# Shaping a minibinder against YybR

Our target is YybR, a putative bacterial HTH-type transcriptional regulator: MVTITGSGSAQKPGSQEPPALDPYLEGCPTRRVLDRIGDRWTVLIVGALAEGPRRFTEIRRQVAGISQKMLTQTLRGLEQDGLVTRTVYAEVPPRVEYELTEAGSTLREPLKALEQWSIDHFGDIERSWAAFDERGSA

Our starting binder is a small helical protein: SSKAERLLQEILEDYKKTGNPTDALTDLINLYELGEITEEEFYELYPRLEKFVEEFEKREAEENQ

Backbone model:
């Protein structure tokens, strides 16, 4: 009996290695992913979802300054990328919750590290801004 | 109301752009939760959007994939 588990059963044995992805090459499709996850709203929204499912209004309240339109667009992009899932509960009125997928959850630690890095190094960066401005005033 | 009809058109235009029929339903729910529309407006529009989504999904399932 042939076991049909995962994608291997529908594909030739030793089907090609996935094409090598190199974000340093122009046109590499992973650059779109980097653009998405490098967005500040993505960092904050993933953080807002780290503790579990949230309603739209709860996310908006936690991510101060985000517009309704920007939150909608960012959540849709994350959903398109498979990092967030949306569930509609048939209540009266209906309720919508957003939640990190398994893949989205793996993104929390890298983004948290970047967030922490920015906090830890802000003082140095601020000094650099001041020094740069003084150099330009000559 | 004319406000409700304008909102419906805006939501449907966004859906046409994304191609995801559930976007229309959740957009309306989110607007309602934000207080951007009244309860009366929500219950006027939600069943219409539900029907639209159902018809769209049936058509997608019946087409050449």
């Amino acid at each position: 009996m042939v076991t049909i588990t995962g994608s291997g059963s529908a594909q030739k044995p030793g089907s090609q290695e996935p094409p090598a992805l190199d974000p340093y090459l122009e046109g590499c499709p992973t650059r779109r992913v980097l653009d998405r996850i490098g967005d500040r709203w993505t960092v904050l929204i993933v953080g807002a979802l780290a503790e579990g499912p949230r309603r739209f209004t709860e996310i908006r309240r936690q991510v101060a300054g985000i517009s309704q339109k920007m939150l909608t667009q960012t959540l849709r992009g994350l959903e398109q990328d498979g990092l967030v899932t949306r569930t509609v509960y048939a209540e009266v009125p209906p309720r919508v919750e957003y939640e990190l997928t398994e893949a989205g959850s793996t993104l929390r630690e890298p983004l948290k590290a970047l967030e922490q890095w920015s906090i830890d190094h802000f003082g140095d960066i601020e000094r650099s801004w001041a020094a740069f401005d003084e150099r330009g005033s000559a | 109301s004319s406000k409700a009809e304008r909102l419906l058109q805006e939501i449907l235009e966004d859906y046409k752009k994304t191609g995801n029929p559930t976007d229309a339903l959740t957009d309306l729910i989110n607007l309602y939760e934000l207080g951007e529309i009244t309860e009366e407006e929500f219950y006027e529009l939600y069943p219409r959007l539900e029907k639209f989504v159902e018809e769209f999904e049936k058509r997608e399932a019946e087409e050449n994939q």

The target site includes an arginine-rich patch (Arg76, Arg86), a ledge around Arg55, Phe56 and Thr57, and a nonpolar stretch (Val92, Pro93, Pro94, Val96). The binder meets it mainly with helix 2, helped by helix 3. Every structure and binding effect here is a computational prediction, with nothing measured at the bench. Each trial makes replacements in the best binder so far, the incumbent.

## D27S/E33Q/Y46K

We begin with the binder's Asp27 and Glu33, which form salt bridges with the target's Arg76 and Arg55, and its Tyr46, which rests on Pro94. After D27S/E33Q/Y46K, the binder is predicted to bind more loosely. Ser27 and Gln33 only graze the target, and Lys46 finds no lasting partner. Neutralizing acids that face arginines is a plausible cause.

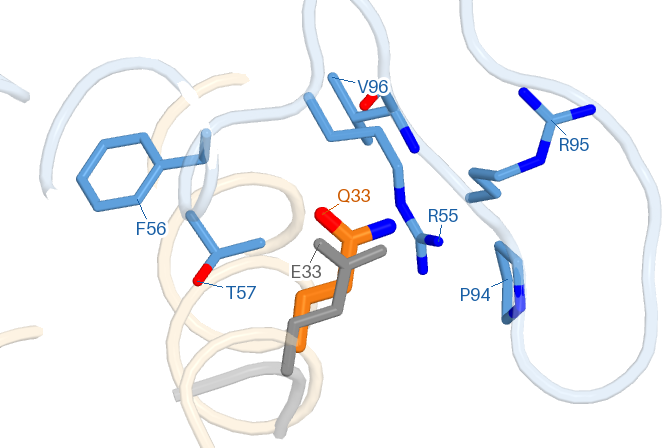
E33Q near the target's Arg55, Phe56 and Thr57, with the old side chain gray, the new one orange and target residues blue. Throughout, dashed lines are the polar contacts of just the one model drawn; the text goes by what most predictions agree on, which may be fewer bonds.

## T26Q/Y43F/E57R

The binder's Thr26 hydrogen-bonds to the target's Arg86 and nestles against it and Val96. Tyr43 brushes Val92 and Pro93, while the binder's Glu57 has no steady contact. With T26Q/Y43F/E57R installed, the binder is expected to prove far inferior. No reliable pose emerges. Glutamine may be too long for the threonine's place, but that is a guess.

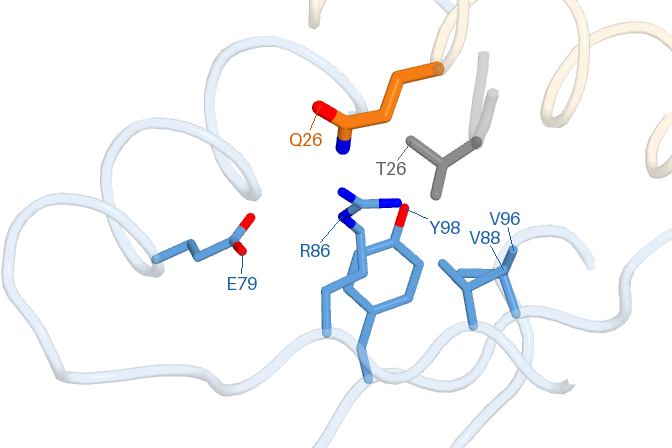
T26Q beside the target's Arg86, Val96 and Tyr98.

## N30I/E33Y/L34A

Now look at the ledge. The binder's Asn30 lies against the target's Phe56 and hydrogen-bonds to Tyr98, Glu33 pairs with Arg55, and Leu34 covers Phe56, Thr57 and Gln68. For N30I/E33Y/L34A, predicted binding deteriorates relative to the incumbent. Ile30 meets Phe56 and Gln68 but cannot make the hydrogen bond. Tyr33 trades the salt bridge for a bond to Pro94's backbone, and Ala34 hardly reaches Gln68. Any of these losses could matter.

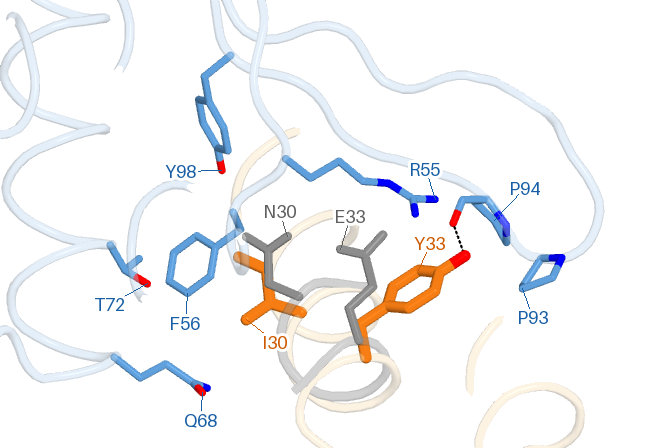
E33Y and N30I with the target's Arg55, Phe56, Pro94 and Tyr98.

## R48E/E54K

The binder's Arg48 and Glu54 sit on helix 3, neither in steady contact with the target. The model suggests that R48E/E54K leaves affinity higher than before, so this becomes the incumbent. The new residues make no steady contact either. Elsewhere, the binder's Ile29 gains the target's Arg95, and its Asp23 no longer lies close to the like-charged Glu79. The effect may be indirect, since no contact at the replaced positions explains it.

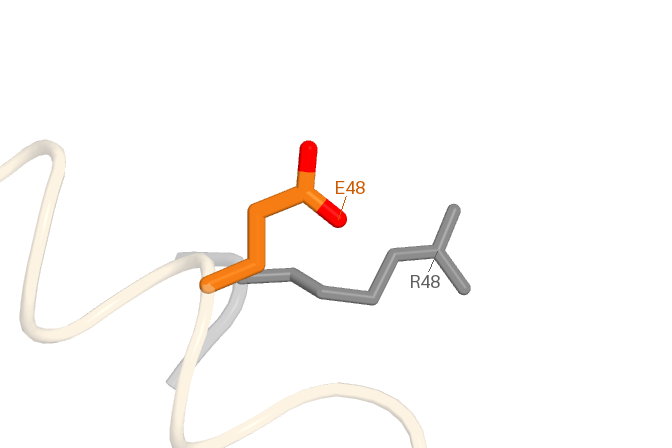
R48E, with no target residue close enough to be drawn.

## Y43F/Y46F

Here we remove the hydroxyls from the binder's Tyr43, which skims the target's Val92 and Pro93, and Tyr46, which leans on Pro94. After Y43F/Y46F, the binder is predicted to bind more loosely, though with some doubt. Phe43 settles onto Val92 and Pro93, Phe46 keeps Pro94, and Phe42 gains Pro93, while Ile29 loses Arg95. These contacts offer no clear explanation.

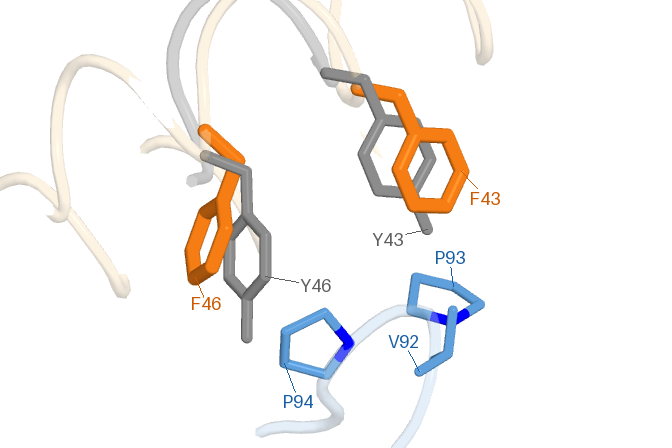
Y43F and Y46F beside the target's Val92, Pro93 and Pro94.

## L8F/T22E/E33D

The binder's Leu8 has no steady target contact, Thr22 just reaches the target's Arg86, and Glu33 pairs with Arg55. With L8F/T22E/E33D installed, the binder is expected to prove superior, and we carry it forward.

Phe8 stays out of contact, and Glu22 hydrogen-bonds to Arg86 through backbone. Asp33 keeps the salt bridge, fits against Arg55 and Thr57, and hydrogen-bonds to Thr57's backbone. The shorter acid seems to suit this ledge, though its contribution is not isolated. On helix 3, Glu39 and Tyr43 gain Pro93 as Tyr46 leaves Pro94.

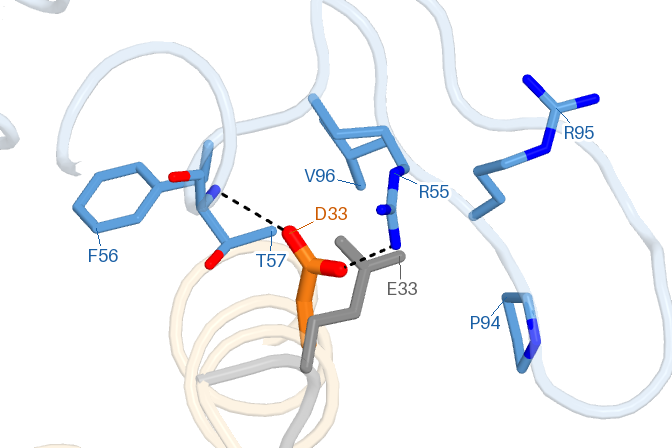
E33D near the target's Arg55, Phe56 and Thr57.

## D23T/N30L/Y32K

The binder's Asp23 bridges the target's Arg76 and Arg86, Asn30 engages Phe56 and Tyr98, and Tyr32 lies on Pro93. For D23T/N30L/Y32K, predicted binding deteriorates sharply. There is no trustworthy pose to inspect. Losing an acid and a hydrogen-bonding amide while adding positive charge near an arginine-rich site may simply be too much at once.

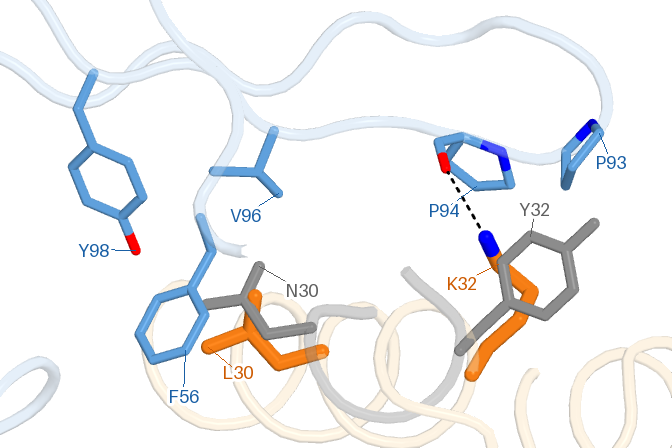
N30L and Y32K with the target's Phe56, Pro93 and Tyr98.

## N30V/D33E/L34A

Back at the ledge, the binder's Asn30 bonds to the target's Tyr98, Asp33 holds Arg55 and Thr57, and Leu34 spans Phe56, Thr57 and Gln68. The model suggests that N30V/D33E/L34A leaves affinity lower than before. Val30 touches Phe56 and Gln68 without the hydrogen bond, and Glu33 and Ala34 make only glancing contact. Notice that position 33 keeps its charge yet loses its salt bridge, so geometry presumably matters too.

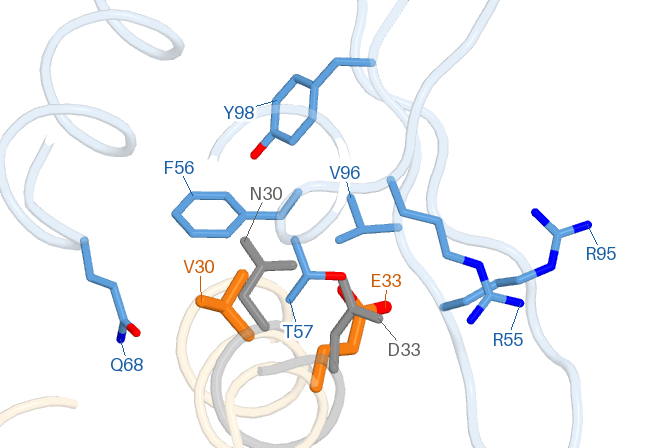
D33E and N30V with the target's Arg55, Phe56, Thr57 and Tyr98.

## D23E/T26D/E39A

The binder's Asp23 pairs with the target's Arg76 and Arg86, Thr26 sits on Arg86 and Val96, and Glu39 touches Pro93. After D23E/T26D/E39A, the binder is predicted to bind much more loosely. Glu23 keeps only Arg76, and Ala39 still meets Pro93. Asp26 forms salt bridges with both arginines but gives up Val96. Perhaps those bridges cannot repay the cost of burying a charge and losing nonpolar contact.

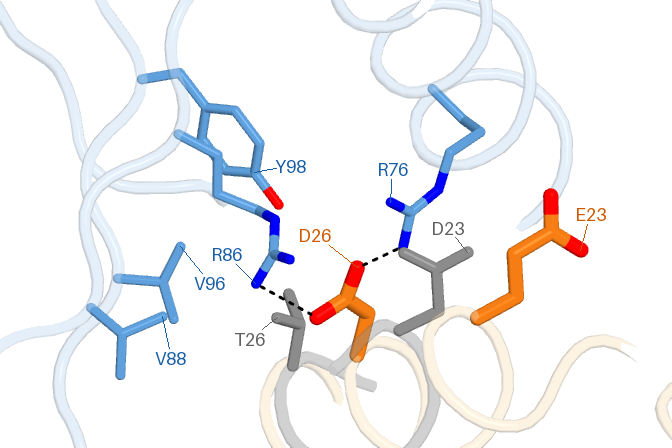
T26D and D23E with the target's Arg76, Arg86 and Val96.

## T26E/I29F

The binder's Thr26 and Ile29 share the target's Val96, with Thr26 also bonding to Arg86 and Ile29 touching Pro94 and Arg95. With T26E/I29F installed, the binder is expected to prove far inferior. The prediction settles on no dependable pose. Both replacements are larger, so crowding around Val96 is a reasonable suspicion.

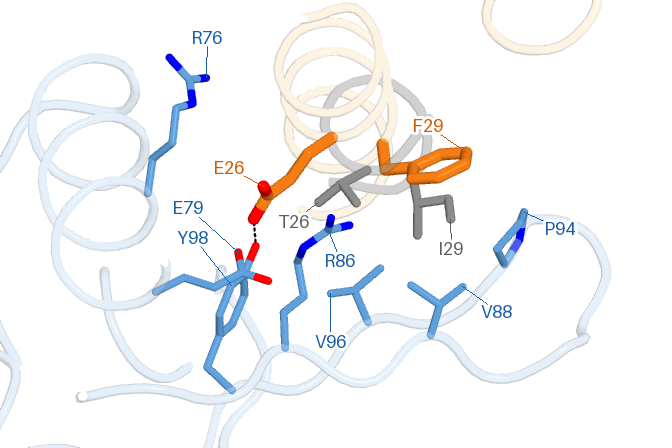
T26E and I29F with the target's Arg86, Pro94 and Val96.

## D23Y/Y32L/Y43F

The binder's Asp23 holds the target's Arg76 and Arg86, Tyr32 rests on Pro93, and Tyr43 on Val92 and Pro93. For D23Y/Y32L/Y43F, predicted binding improves, giving us a new incumbent.

Tyr23 lies against Arg76 and hydrogen-bonds to Gln80, while Leu32 and Phe43 preserve the nonpolar contacts. The arginines find other binder acids: Asp14 pairs with Arg76, and Glu22 with Arg86. Aromatic rings pack well on arginine, so the design may gain a new surface while keeping its charge pairing, though the credit cannot be divided. This incumbent also has Asp33 bonding to Phe56's backbone and Phe42 touching Pro93.

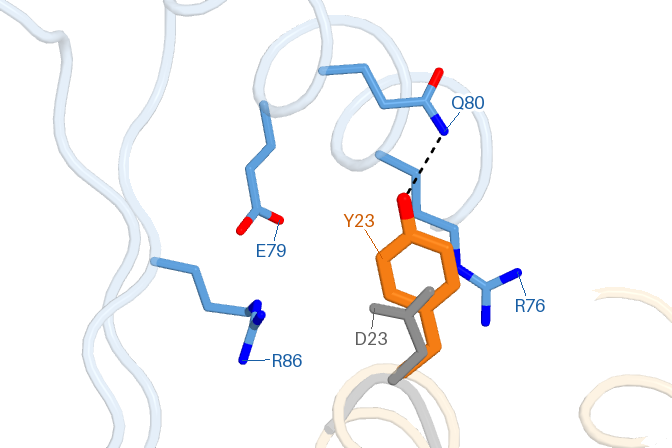
D23Y with the target's Arg76, Glu79, Gln80 and Arg86.

## L31P/F43I

The binder's Leu31 is in faint contact with the target's Gln68, and Phe43 covers Val92 and Pro93. The model suggests that L31P/F43I leaves affinity lower than before. Pro31 still skims Gln68, but Ile43 loses its footing. Although the binder's Glu36 gains a salt bridge with Arg60, the Tyr23–Gln80 and Asp33–Phe56 hydrogen bonds disappear. Proline may distort helix 2, and isoleucine may lack the ring's reach.

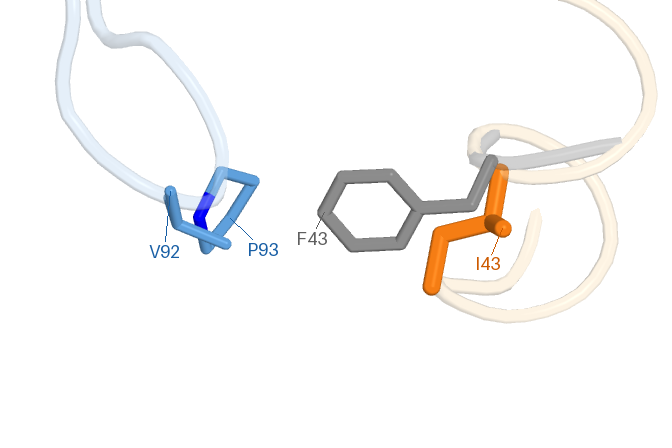
F43I beside the target's Val92 and Pro93.

## E22W/N30I

The binder's Glu22 pairs with the target's Arg86, and Asn30 engages Phe56 and Tyr98. After E22W/N30I, the binder is expected to bind more loosely. Trp22 scarcely meets Arg86, and Ile30 keeps Phe56 but not the Tyr98 bond. Tyr46 regains Pro94, but the hydrogen bonds to Gln80 and Phe56 go. Nonpolar bulk seems a poor exchange for these polar pairings.

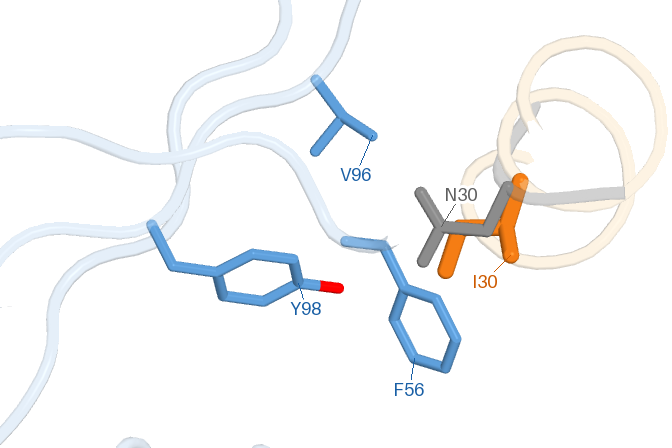
N30I with the target's Phe56, Val96 and Tyr98.

## Y23D/T26E/F42L

The binder's Tyr23 engages the target's Arg76 and Gln80, Thr26 meets Arg86 and Val96, and Phe42 spans Pro93 and Pro94. With Y23D/T26E/F42L installed, the binder is expected to prove far inferior. Asp23 and Glu26 each bridge both arginines, and Glu26 bonds to Tyr98. However, Asp14 and Glu22 lose their bridges, Asp23 sits near the target's Glu79, Glu26 lacks the Val96 contact, and Leu42 keeps only Pro94. The added acids probably compete for the same partners.

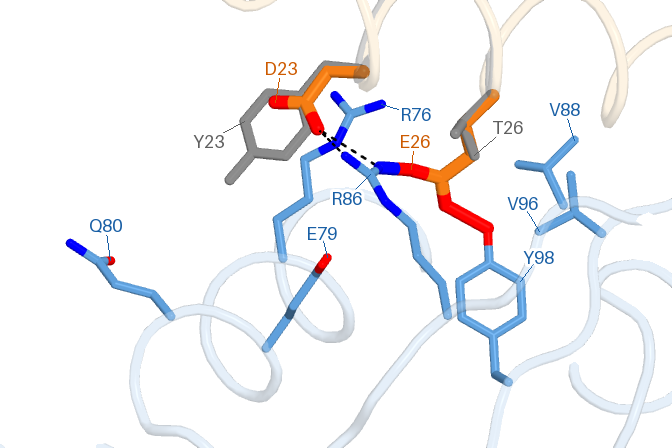
T26E and Y23D with the target's Arg76, Glu79, Arg86 and Tyr98.

## L31K/F43L

Consider again the binder's Leu31, at the edge of the target's Gln68, and Phe43, on Val92 and Pro93. For L31K/F43L, predicted binding deteriorates sharply. Lys31 only brushes Gln68, and Leu43 has no steady contact. Glu36 gains a hydrogen bond to Gln68, but those to Gln80 and Phe56 are lost. Losing the ring may hurt, and lysine could disturb the binder's own packing.

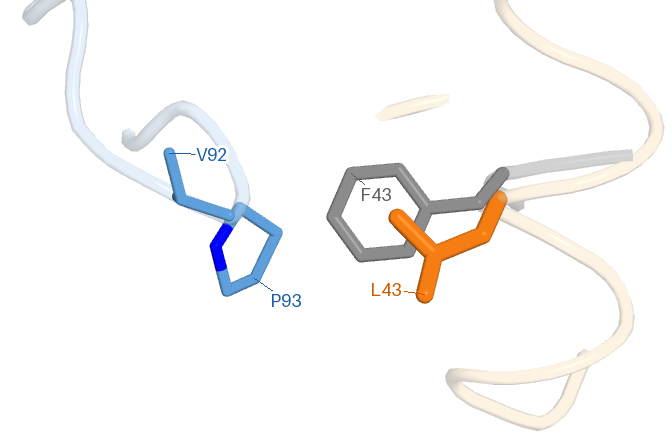
F43L beside the target's Val92 and Pro93.

## Y23H/F43L

The binder's Tyr23 rests on the target's Arg76 and bonds to Gln80, while Phe43 lies over Val92 and Pro93. The model suggests that Y23H/F43L leaves affinity lower than before. His23 keeps Arg76 but not Gln80, presumably because it is shorter, and Leu43 again falls out of contact.

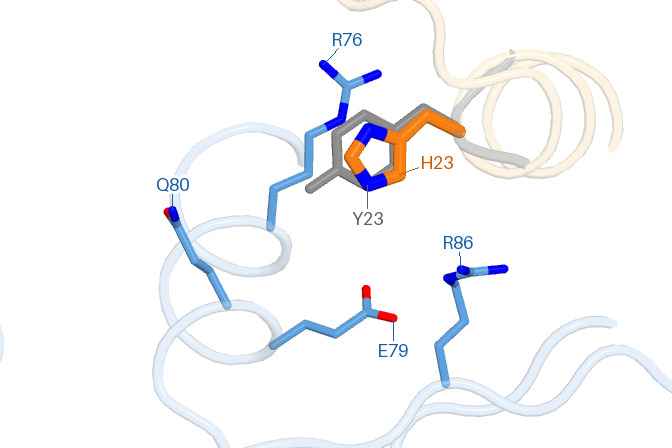
Y23H with the target's Arg76, Glu79, Gln80 and Arg86.

## What the target asks of a binder

The best design overall carries R48E/E54K, L8F/T22E/E33D and D23Y/Y32L/Y43F. It has a confidently modelled interface and is predicted to bind far better than the start: SSKAERLFQEILEDYKKTGNPEYALTDLINLLDLGEITEEEFFELYPELEKFVKEFEKREAEENQ

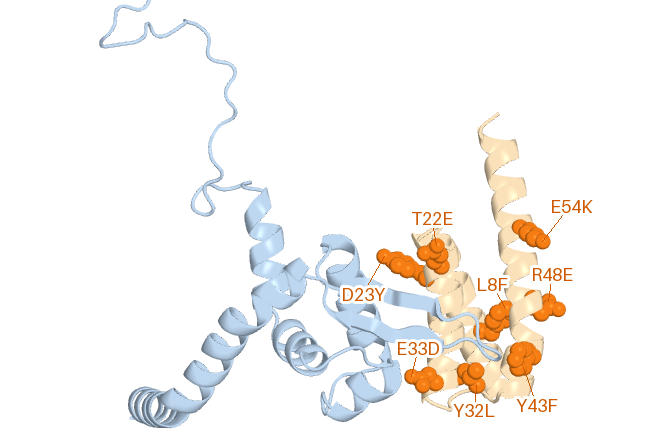
The final complex, with the target pale blue, the binder pale orange and side chains that differ from the start as orange spheres.

Replacements always came in groups, so our lessons about single positions are inferences. At the target's Arg76 and Arg86, the predictions favor acids at binder positions 14, 22 and 27, with a tyrosine at 23 that reaches Gln80. They favor compact threonine at 26, meeting both Arg86 and Val96. At the ledge, they favor asparagine at 30 for Tyr98, aspartate at 33 for Arg55 and the adjoining backbone, and leucine at 34 over Phe56 and Thr57. Along the target's Val92 to Val96, they favor nonpolar cover from the binder's Ile29 and Leu32 and aromatic rings at 42 and 43.

They disfavor designs with an acid or glutamine at 26, a nonpolar residue at 30, proline or lysine at 31, alanine at 34, or an aliphatic residue at 43. Even on this arginine-rich surface, extra salt bridges bring no predicted gain when they come at the expense of close packing.